The target was the ATP-dependent dethiobiotin synthetase BioD from Campylobacterota: MAKKIFVTATNTGVGKTFTTLRLMEKAAEAGFRVGALKPIETGVEGGKPQDGMKLLEMMKRVNPSASGITLEEIVPLQYTLPAAPYVAKGDSAVEWSKIGRSLELIEPLCDILFIEGAGGLLVPIDEKRFMIDLPSLFDAHTLLVSPSRLGSINDTLLSIEALKRRGVGFDLAVNLFEERESFYTVTLPYYEKAGVSLYLLPRDLEALTVSLSTPG

The starting design was a 92-residue minibinder: SRAEELKEKFREFLKRLDKEGYSEELSKEFRELYKELKSMSPKEKREVFKNAEDINELTIKNSFELIKKHPHTELLHLLHDFLKIMANFAPR

Computed backbone of the complex, before any changes:
Amino acid sequence: MAKKIFVTATNTGVGKTFTTLRLMEKAAEAGFRVGALKPIETGVEGGKPQDGMKLLEMMKRVNPSASGITLEEIVPLQYTLPAAPYVAKGDSAVEWSKIGRSLELIEPLCDILFIEGAGGLLVPIDEKRFMIDLPSLFDAHTLLVSPSRLGSINDTLLSIEALKRRGVGFDLAVNLFEERESFYTVTLPYYEKAGVSLYLLPRDLEALTVSLSTPG
Amino acid sequence: SRAEELKEKFREFLKRLDKEGYSEELSKEFRELYKELKSMSPKEKREVFKNAEDINELTIKNSFELIKKHPHTELLHLLHDFLKIMANFAPR
Repeated sequence: MAKKIFVTATNTGVGKTFTTLRLMEKAAEAGFRVGALKPIETGVEGGKPQDGMKLLEMMKRVNPSASGITLEEIVPLQYTLPAAPYVAKGDSAVEWSKIGRSLELIEPLCDILFIEGAGGLLVPIDEKRFMIDLPSLFDAHTLLVSPSRLGSINDTLLSIEALKRRGVGFDLAVNLFEERESFYTVTLPYYEKAGVSLYLLPRDLEALTVSLSTPG
Repeated sequence: SRAEELKEKFREFLKRLDKEGYSEELSKEFRELYKELKSMSPKEKREVFKNAEDINELTIKNSFELIKKHPHTELLHLLHDFLKIMANFAPR
């Protein structure tokens, strides 16, 4: 049974796919068979889901067992409208069975499976579910990705509160792409005082990979 | 200092674990080192992890070996927790 990691974010554009790709590469370097699944991708033009294409390319490069996996299998639900799945699906029902079939196909090929969400935690999927419901549905550990800019504290704390209210365990990774000085002098001291445990990327990429690869 | 002594004990432990592999004796030894670390102030923890890149590298190496060979051990969980502390207290 693969260890499943649901990769989510505080918002769009914080480096979720980049982080997933780096983790896949590190886990493969450590000798694990690595897979990926993007259950739902929106904003898909010309049958070319951009996040899914990057994930598929990495998976095939690092996991020979996955050589036969298709783009439609790694991204089972694709919508053209660049909006939350609930909106992008329009009047259509979300075909959860397609996601289930992709899991059945991909999971046996891996020791570690990264399942990448769309946008943030309270992004609505259908009448009943938000992205934050997927970790439980997939029996997956949650990785929350956050940016480093000064304004990120609010979005990060709101995301953490949502996870805690629902009893969802998680790890937090901060992509240190921007505003490094203010992050170290302002944001990080706040997180330390507030008792928020985190991994700083890229510095802690290997330690995070160990944590995500550890059973249980 | 207390922090430097503990740092050296972690270093020696990780080298022994790498060389000898998993044992209950090593697991018990690490539990005691970990208890001492947990008792330290944040300032002391930062001193333990100052110039400790080798400790980080050895911990990662040993952790991957335990994940593969001894995945359901207290030692693996303690090393996992140790890495989390290191990630939060190591120099930036």

The site lay mainly along the target's C-terminal helix and the neighboring loops. From binder helix 4, Ile60, Ser63, Phe64 and Ile67 covered a largely nonpolar patch around target Phe32 and Val210. Binder helix 5 added polar links, from His80 to target Ser211, Lys84 to target Asp171, and Asn88 to the backbone of target Leu198. All structures and effects on binding were computed rather than measured. Each mutant was made from, and compared with, the best design so far, called the parent.

The isoleucine 67 to leucine mutant was predicted to bind far more weakly. Isoleucine had nestled against target Phe32, Ser213 and Thr214, whereas the mutant could not be placed reliably on the target. Since the two side chains are isomers, the fit probably depended on where the chain branched.

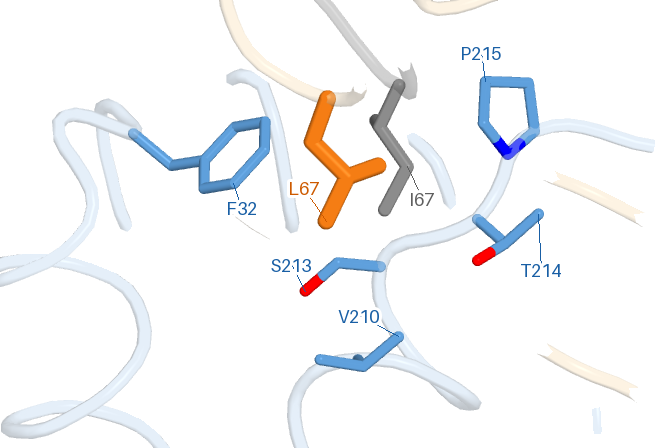
Isoleucine 67 to leucine, with the old side chain gray, the new one orange, and target residues including Phe32, Ser213 and Thr214 blue. Throughout, dashed lines are the polar contacts of just the one model drawn; the description keeps to bonds found in a majority of the models.

The alanine 87 to glutamate mutant and the parent were expected to bind about equally. This helix 5 position kept its contact with target Tyr199 and reached Asp204 and Ala207, but lost its backbone hydrogen bond to Arg203. Repulsion from Asp204 and loss of the binder's Lys84 salt bridge may have offset the added packing.

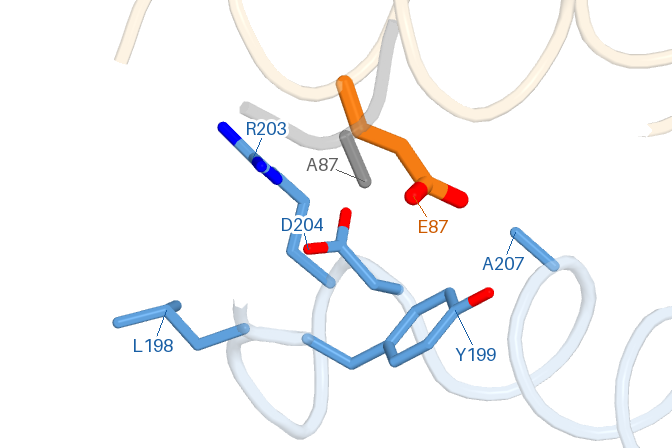
Alanine 87 to glutamate, with target Tyr199, Arg203, Asp204 and Ala207.

Lysine 68 to arginine was modeled next and appeared to leave binding essentially unaffected. From helix 4, both side chains donated a hydrogen bond to the backbone of target Ala30. Arginine gave up the contact with target Phe32, which suggested that this contact was dispensable.

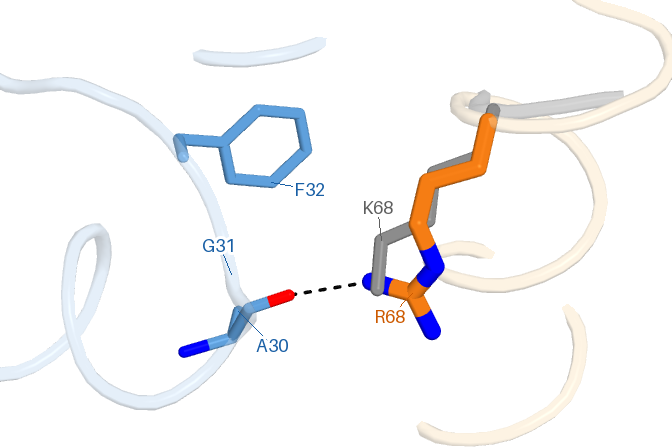
Lysine 68 to arginine, beside target Ala30, Gly31 and Phe32.

With histidine 72 to leucine introduced, predicted affinity fell. The histidine, in the loop between helices 4 and 5, had only grazed target Pro215, and leucine found no lasting partner. A backbone hydrogen bond between binder Pro91 and target Arg203 also disappeared, but the local contacts explained little.

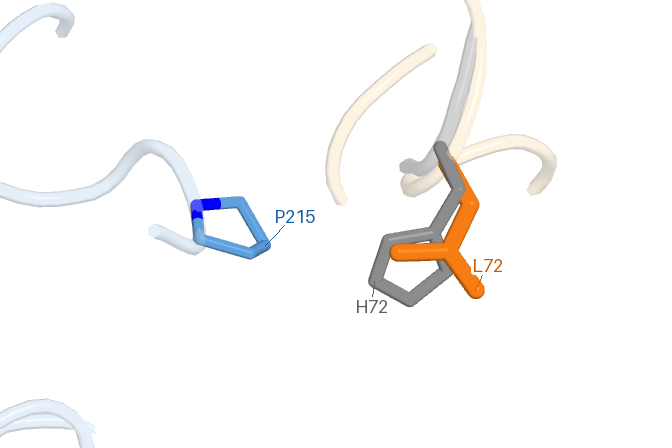
Histidine 72 to leucine, with target Pro215.

The isoleucine 60 to arginine mutant bound much more weakly in the calculations. Isoleucine had rested on target Glu206, Ala207 and Val210, and with arginine no dependable binding arrangement emerged. Despite the nearby glutamate, a long, charged side chain seemed a poor substitute for compact hydrocarbon.

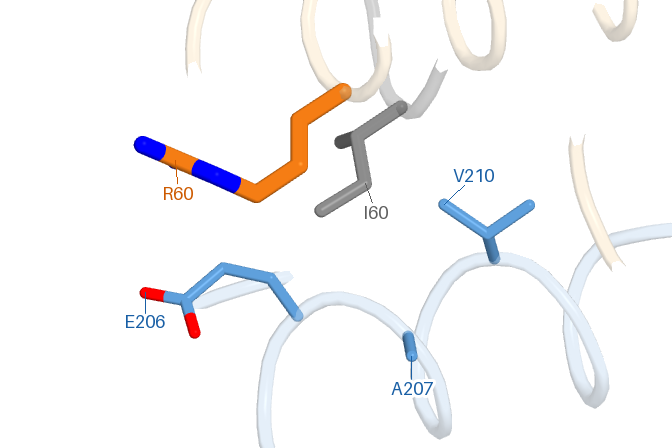
Isoleucine 60 to arginine, with target Glu206, Ala207 and Val210.

Against the parent, the leucine 83 to tyrosine mutant was the weaker predicted binder. This helix 5 side chain shifted from target Val210 to Ala207, while binder Lys84 lost its salt bridge and Pro91 its backbone hydrogen bond. The larger ring may have nudged the helix out of position.

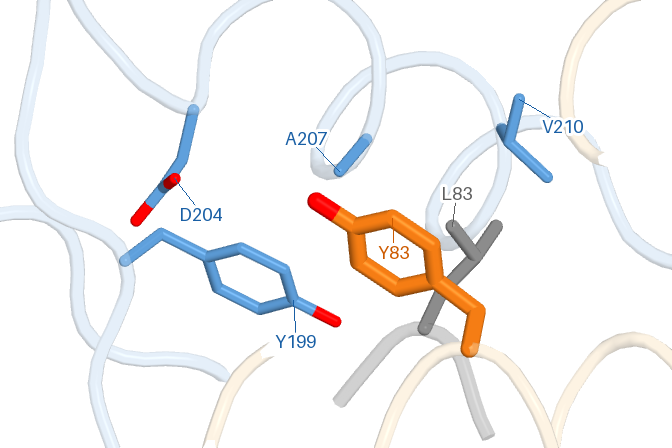
Leucine 83 to tyrosine, with target Tyr199, Ala207 and Val210.

When serine 63 to tryptophan was modeled, it appeared to impair binding severely. The small serine had sat against target Val210, and the mutant yielded no trustworthy complex. There was probably too little room between the helices for an indole ring.

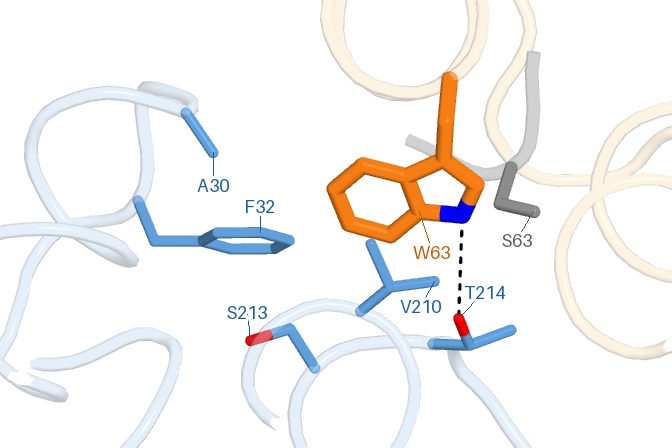
Serine 63 to tryptophan, with target Phe32, Val210, Ser213 and Thr214.

On changing lysine 68 to glycine, computed affinity dropped. The hydrogen bond to target Ala30 and the contact with Phe32 both vanished, and binder Ile67 parted from target Thr214. Read alongside the tolerated arginine, this pointed to the value of the hydrogen bond, although glycine may also have loosened the helix.

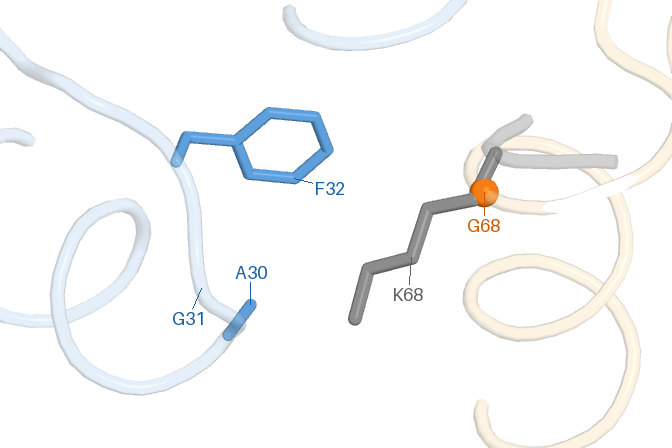
Lysine 68 to glycine, beside target Ala30, Gly31 and Phe32.

The histidine 77 to glutamine mutant was predicted to bind more strongly, and it became the parent. Histidine, on helix 5, had merely brushed target Pro215, and glutamine lightly touched both Thr214 and Pro215. The benefit may have been indirect: binder His72 now settled against Pro215, and binder Arg92 formed a hydrogen bond to the backbone of target Tyr184.

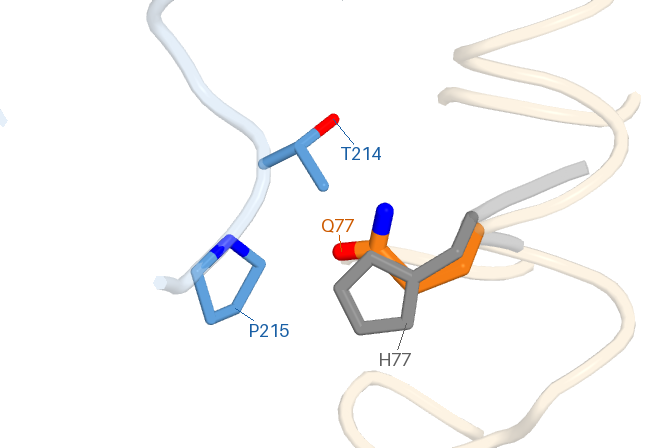
Histidine 77 to glutamine, with target Thr214 and Pro215.

Compared with this new parent, the serine 63 to tryptophan mutant was again a far weaker binder in the predictions. Where serine had fitted against target Val210, tryptophan left the binder without a credible placement. Gln77 evidently did nothing to relieve the presumed crowding.

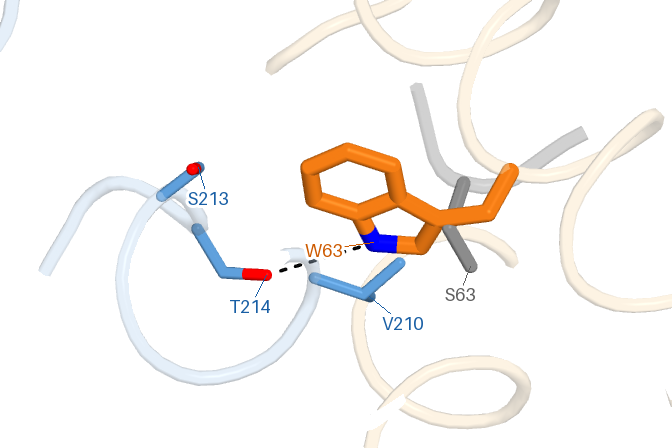
Serine 63 to tryptophan, with target Val210, Ser213 and Thr214.

Alanine 90 to histidine, as modeled, enhanced binding greatly and was carried forward. Both residues, in the binder's C-terminal loop, only skimmed target Arg203. Nearby, binder Arg92 exchanged its hydrogen bond to target Tyr184 for a salt bridge with target Glu181. A repositioned tail may have helped, but the contacts at position 90 did not explain so large a gain.

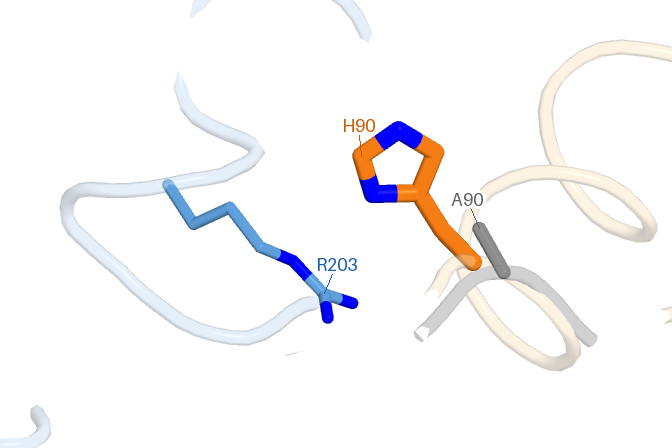
Alanine 90 to histidine, beside target Arg203.

With histidine 80 to lysine introduced, predicted affinity rose, and this mutant became the parent. Lysine gave up the hydrogen bond to target Ser211 but lay along both Ser211 and Thr214. Binder Ile67 gained contact with target Val210 as binder Ile60 lost it, and binder Leu83 reached target Ala207. The flexible chain perhaps let the helices seat more favorably.

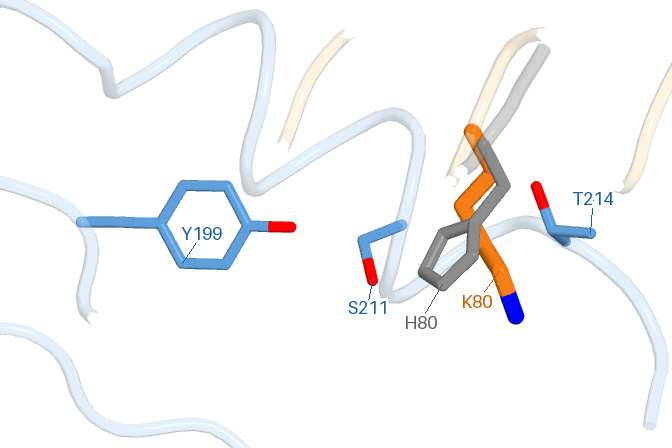
Histidine 80 to lysine, with target Tyr199, Ser211 and Thr214.

The arginine 46 to histidine mutant was computed to bind much as the parent did, and it was not retained. In the parent, this helix 3 arginine formed a salt bridge with target Glu192. Histidine made a hydrogen bond to the same residue, which was apparently an adequate replacement.

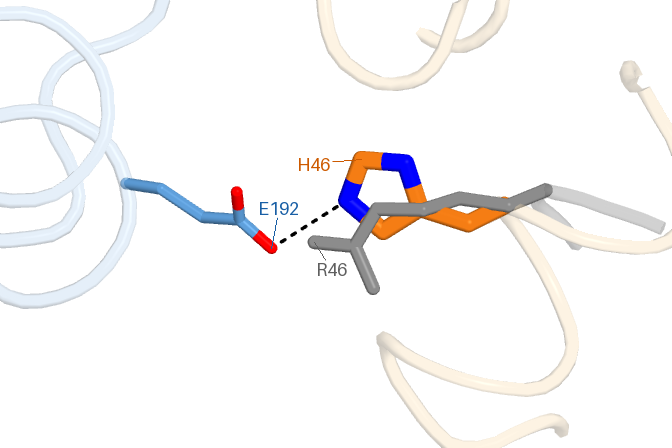
Arginine 46 to histidine, with target Glu192.

Relative to the parent, the asparagine 88 to tryptophan mutant was expected to bind less tightly. Asparagine had touched target Ser197 and bonded to the backbone of Leu198. Tryptophan spread over target Glu192, Val196 and Ser197 but forfeited that bond, and binder Arg92 lost its salt bridge. Broader coverage seemingly could not repay the polar losses.

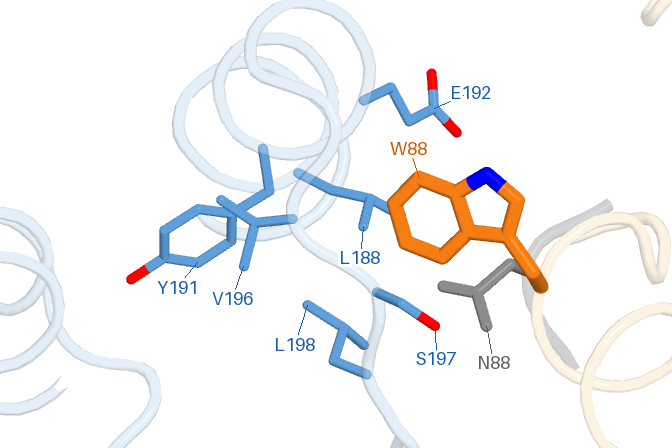
Asparagine 88 to tryptophan, with target Glu192, Val196, Ser197 and Leu198.

Modeling alanine 87 to lysine indicated impaired binding. Lysine preserved the contacts with target Tyr199 and Arg203 and added a hydrogen bond to the Leu198 backbone. Elsewhere, however, the parent's links from binder Arg46, Gln77 and Leu83 to target Glu192, Pro215 and Ala207, respectively, were lost. Accommodating the longer chain may have shifted the whole binder.

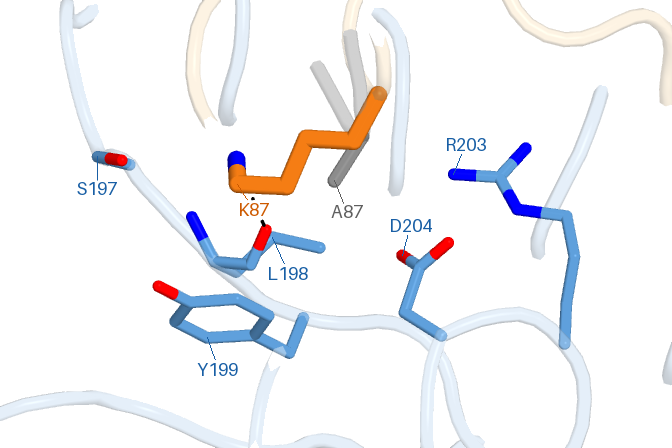
Alanine 87 to lysine, with target Leu198, Tyr199 and Arg203.

After the substitution of isoleucine 60 to phenylalanine, predicted affinity fell sharply. The ring met target Glu206 and Ala207, as isoleucine had, while binder Arg46 lost its salt bridge. These changes hardly accounted for the size of the penalty, though a flat ring might have fitted less well than a branched chain.

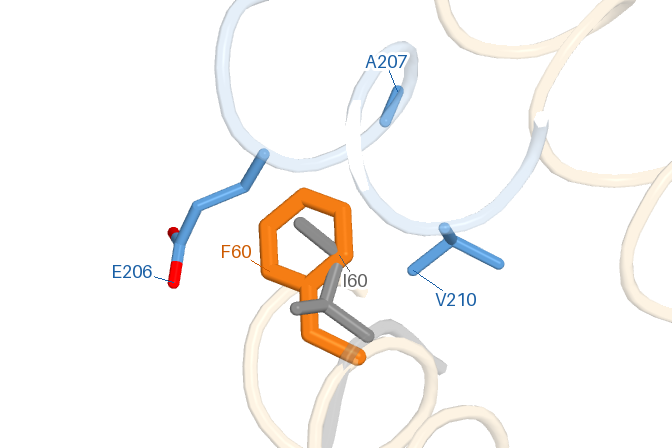
Isoleucine 60 to phenylalanine, with target Glu206, Ala207 and Val210.

The histidine 90 to tryptophan mutant showed about the same computed binding as the parent, so histidine stayed. Either ring leaned on target Arg203, as aromatic groups often do with arginine. The salt bridges of binder Arg46 and Arg92 both disappeared, suggesting that they were not essential or that the larger ring compensated.

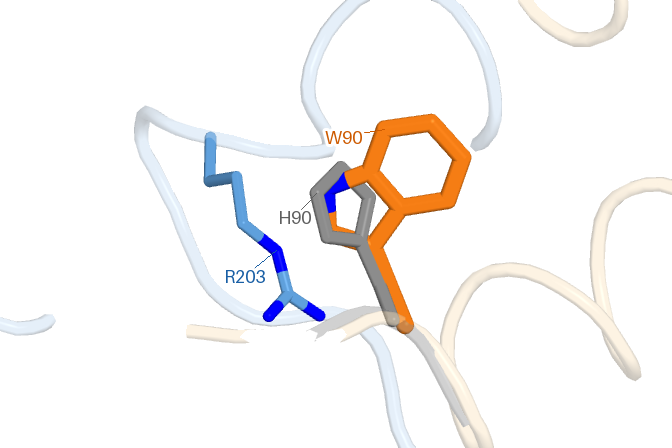
Histidine 90 to tryptophan, beside target Arg203.

Set against the parent, the serine 63 to phenylalanine mutant was predicted to bind far more weakly. The ring kept the contact with target Val210 and extended to Thr214, but binder Ile67 lost both of those partners, and binder Lys68 lost its bond to target Ala30. Although binder Ile60 and Lys80 now reached Val210, bulk at position 63 appeared to displace more valuable neighbors.

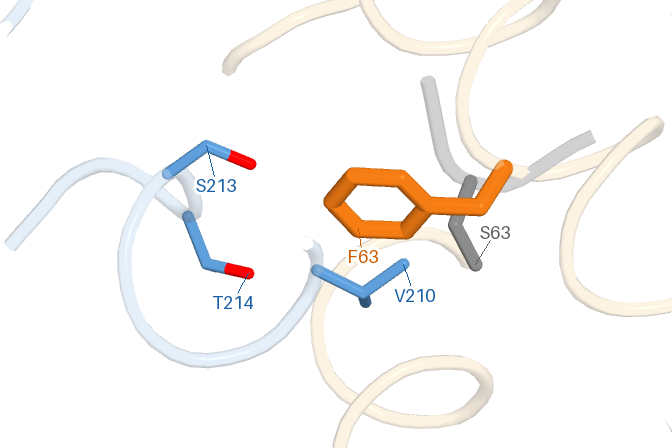
Serine 63 to phenylalanine, with target Val210, Ser213 and Thr214.

The best design combined histidine 77 to glutamine, alanine 90 to histidine and histidine 80 to lysine. It was predicted to bind far better than the starting design, through a confidently modeled interface. Its sequence was: SRAEELKEKFREFLKRLDKEGYSEELSKEFRELYKELKSMSPKEKREVFKNAEDINELTIKNSFELIKKHPHTELLQLLKDFLKIMANFHPR

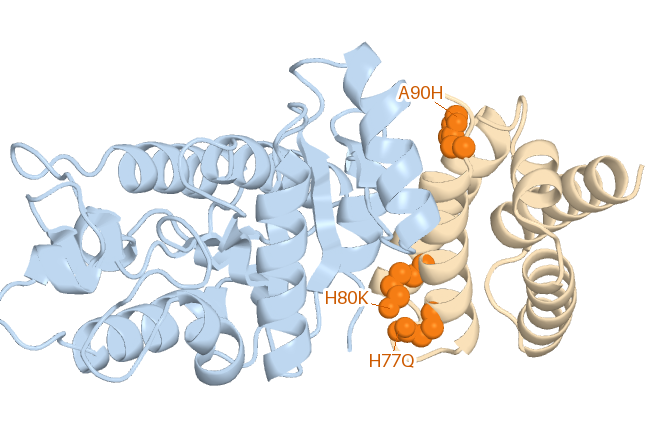
The final complex, with the target pale blue, the binder pale orange, and side chains that differ from the start as orange spheres.

The predictions favored a binder that fitted closely over target Phe32 and the stretch from Glu206 to Thr214. On the binder, this meant isoleucine at 60 and 67, a small residue at 63 and leucine at 83, alongside Phe64 and Leu76, which were never varied. Around that core, they favored hydrogen bond donors able to reach the target backbone: lysine or arginine at 68, asparagine at 88, and glutamine at 77, which bonded to target Pro215 in the final complex. Lysine was preferred to histidine at 80, alanine sufficed at 87, and either histidine or tryptophan suited position 90 beside target Arg203.

The changes most strongly disfavored were on binder helix 4: large rings at 63, arginine or phenylalanine at 60, and even leucine at 67. Glycine at 68, leucine at 72, tyrosine at 83, lysine at 87 and tryptophan at 88 carried smaller but clear penalties. The predicted gains came from leaving the core residues intact and adjusting polar side chains at its rim.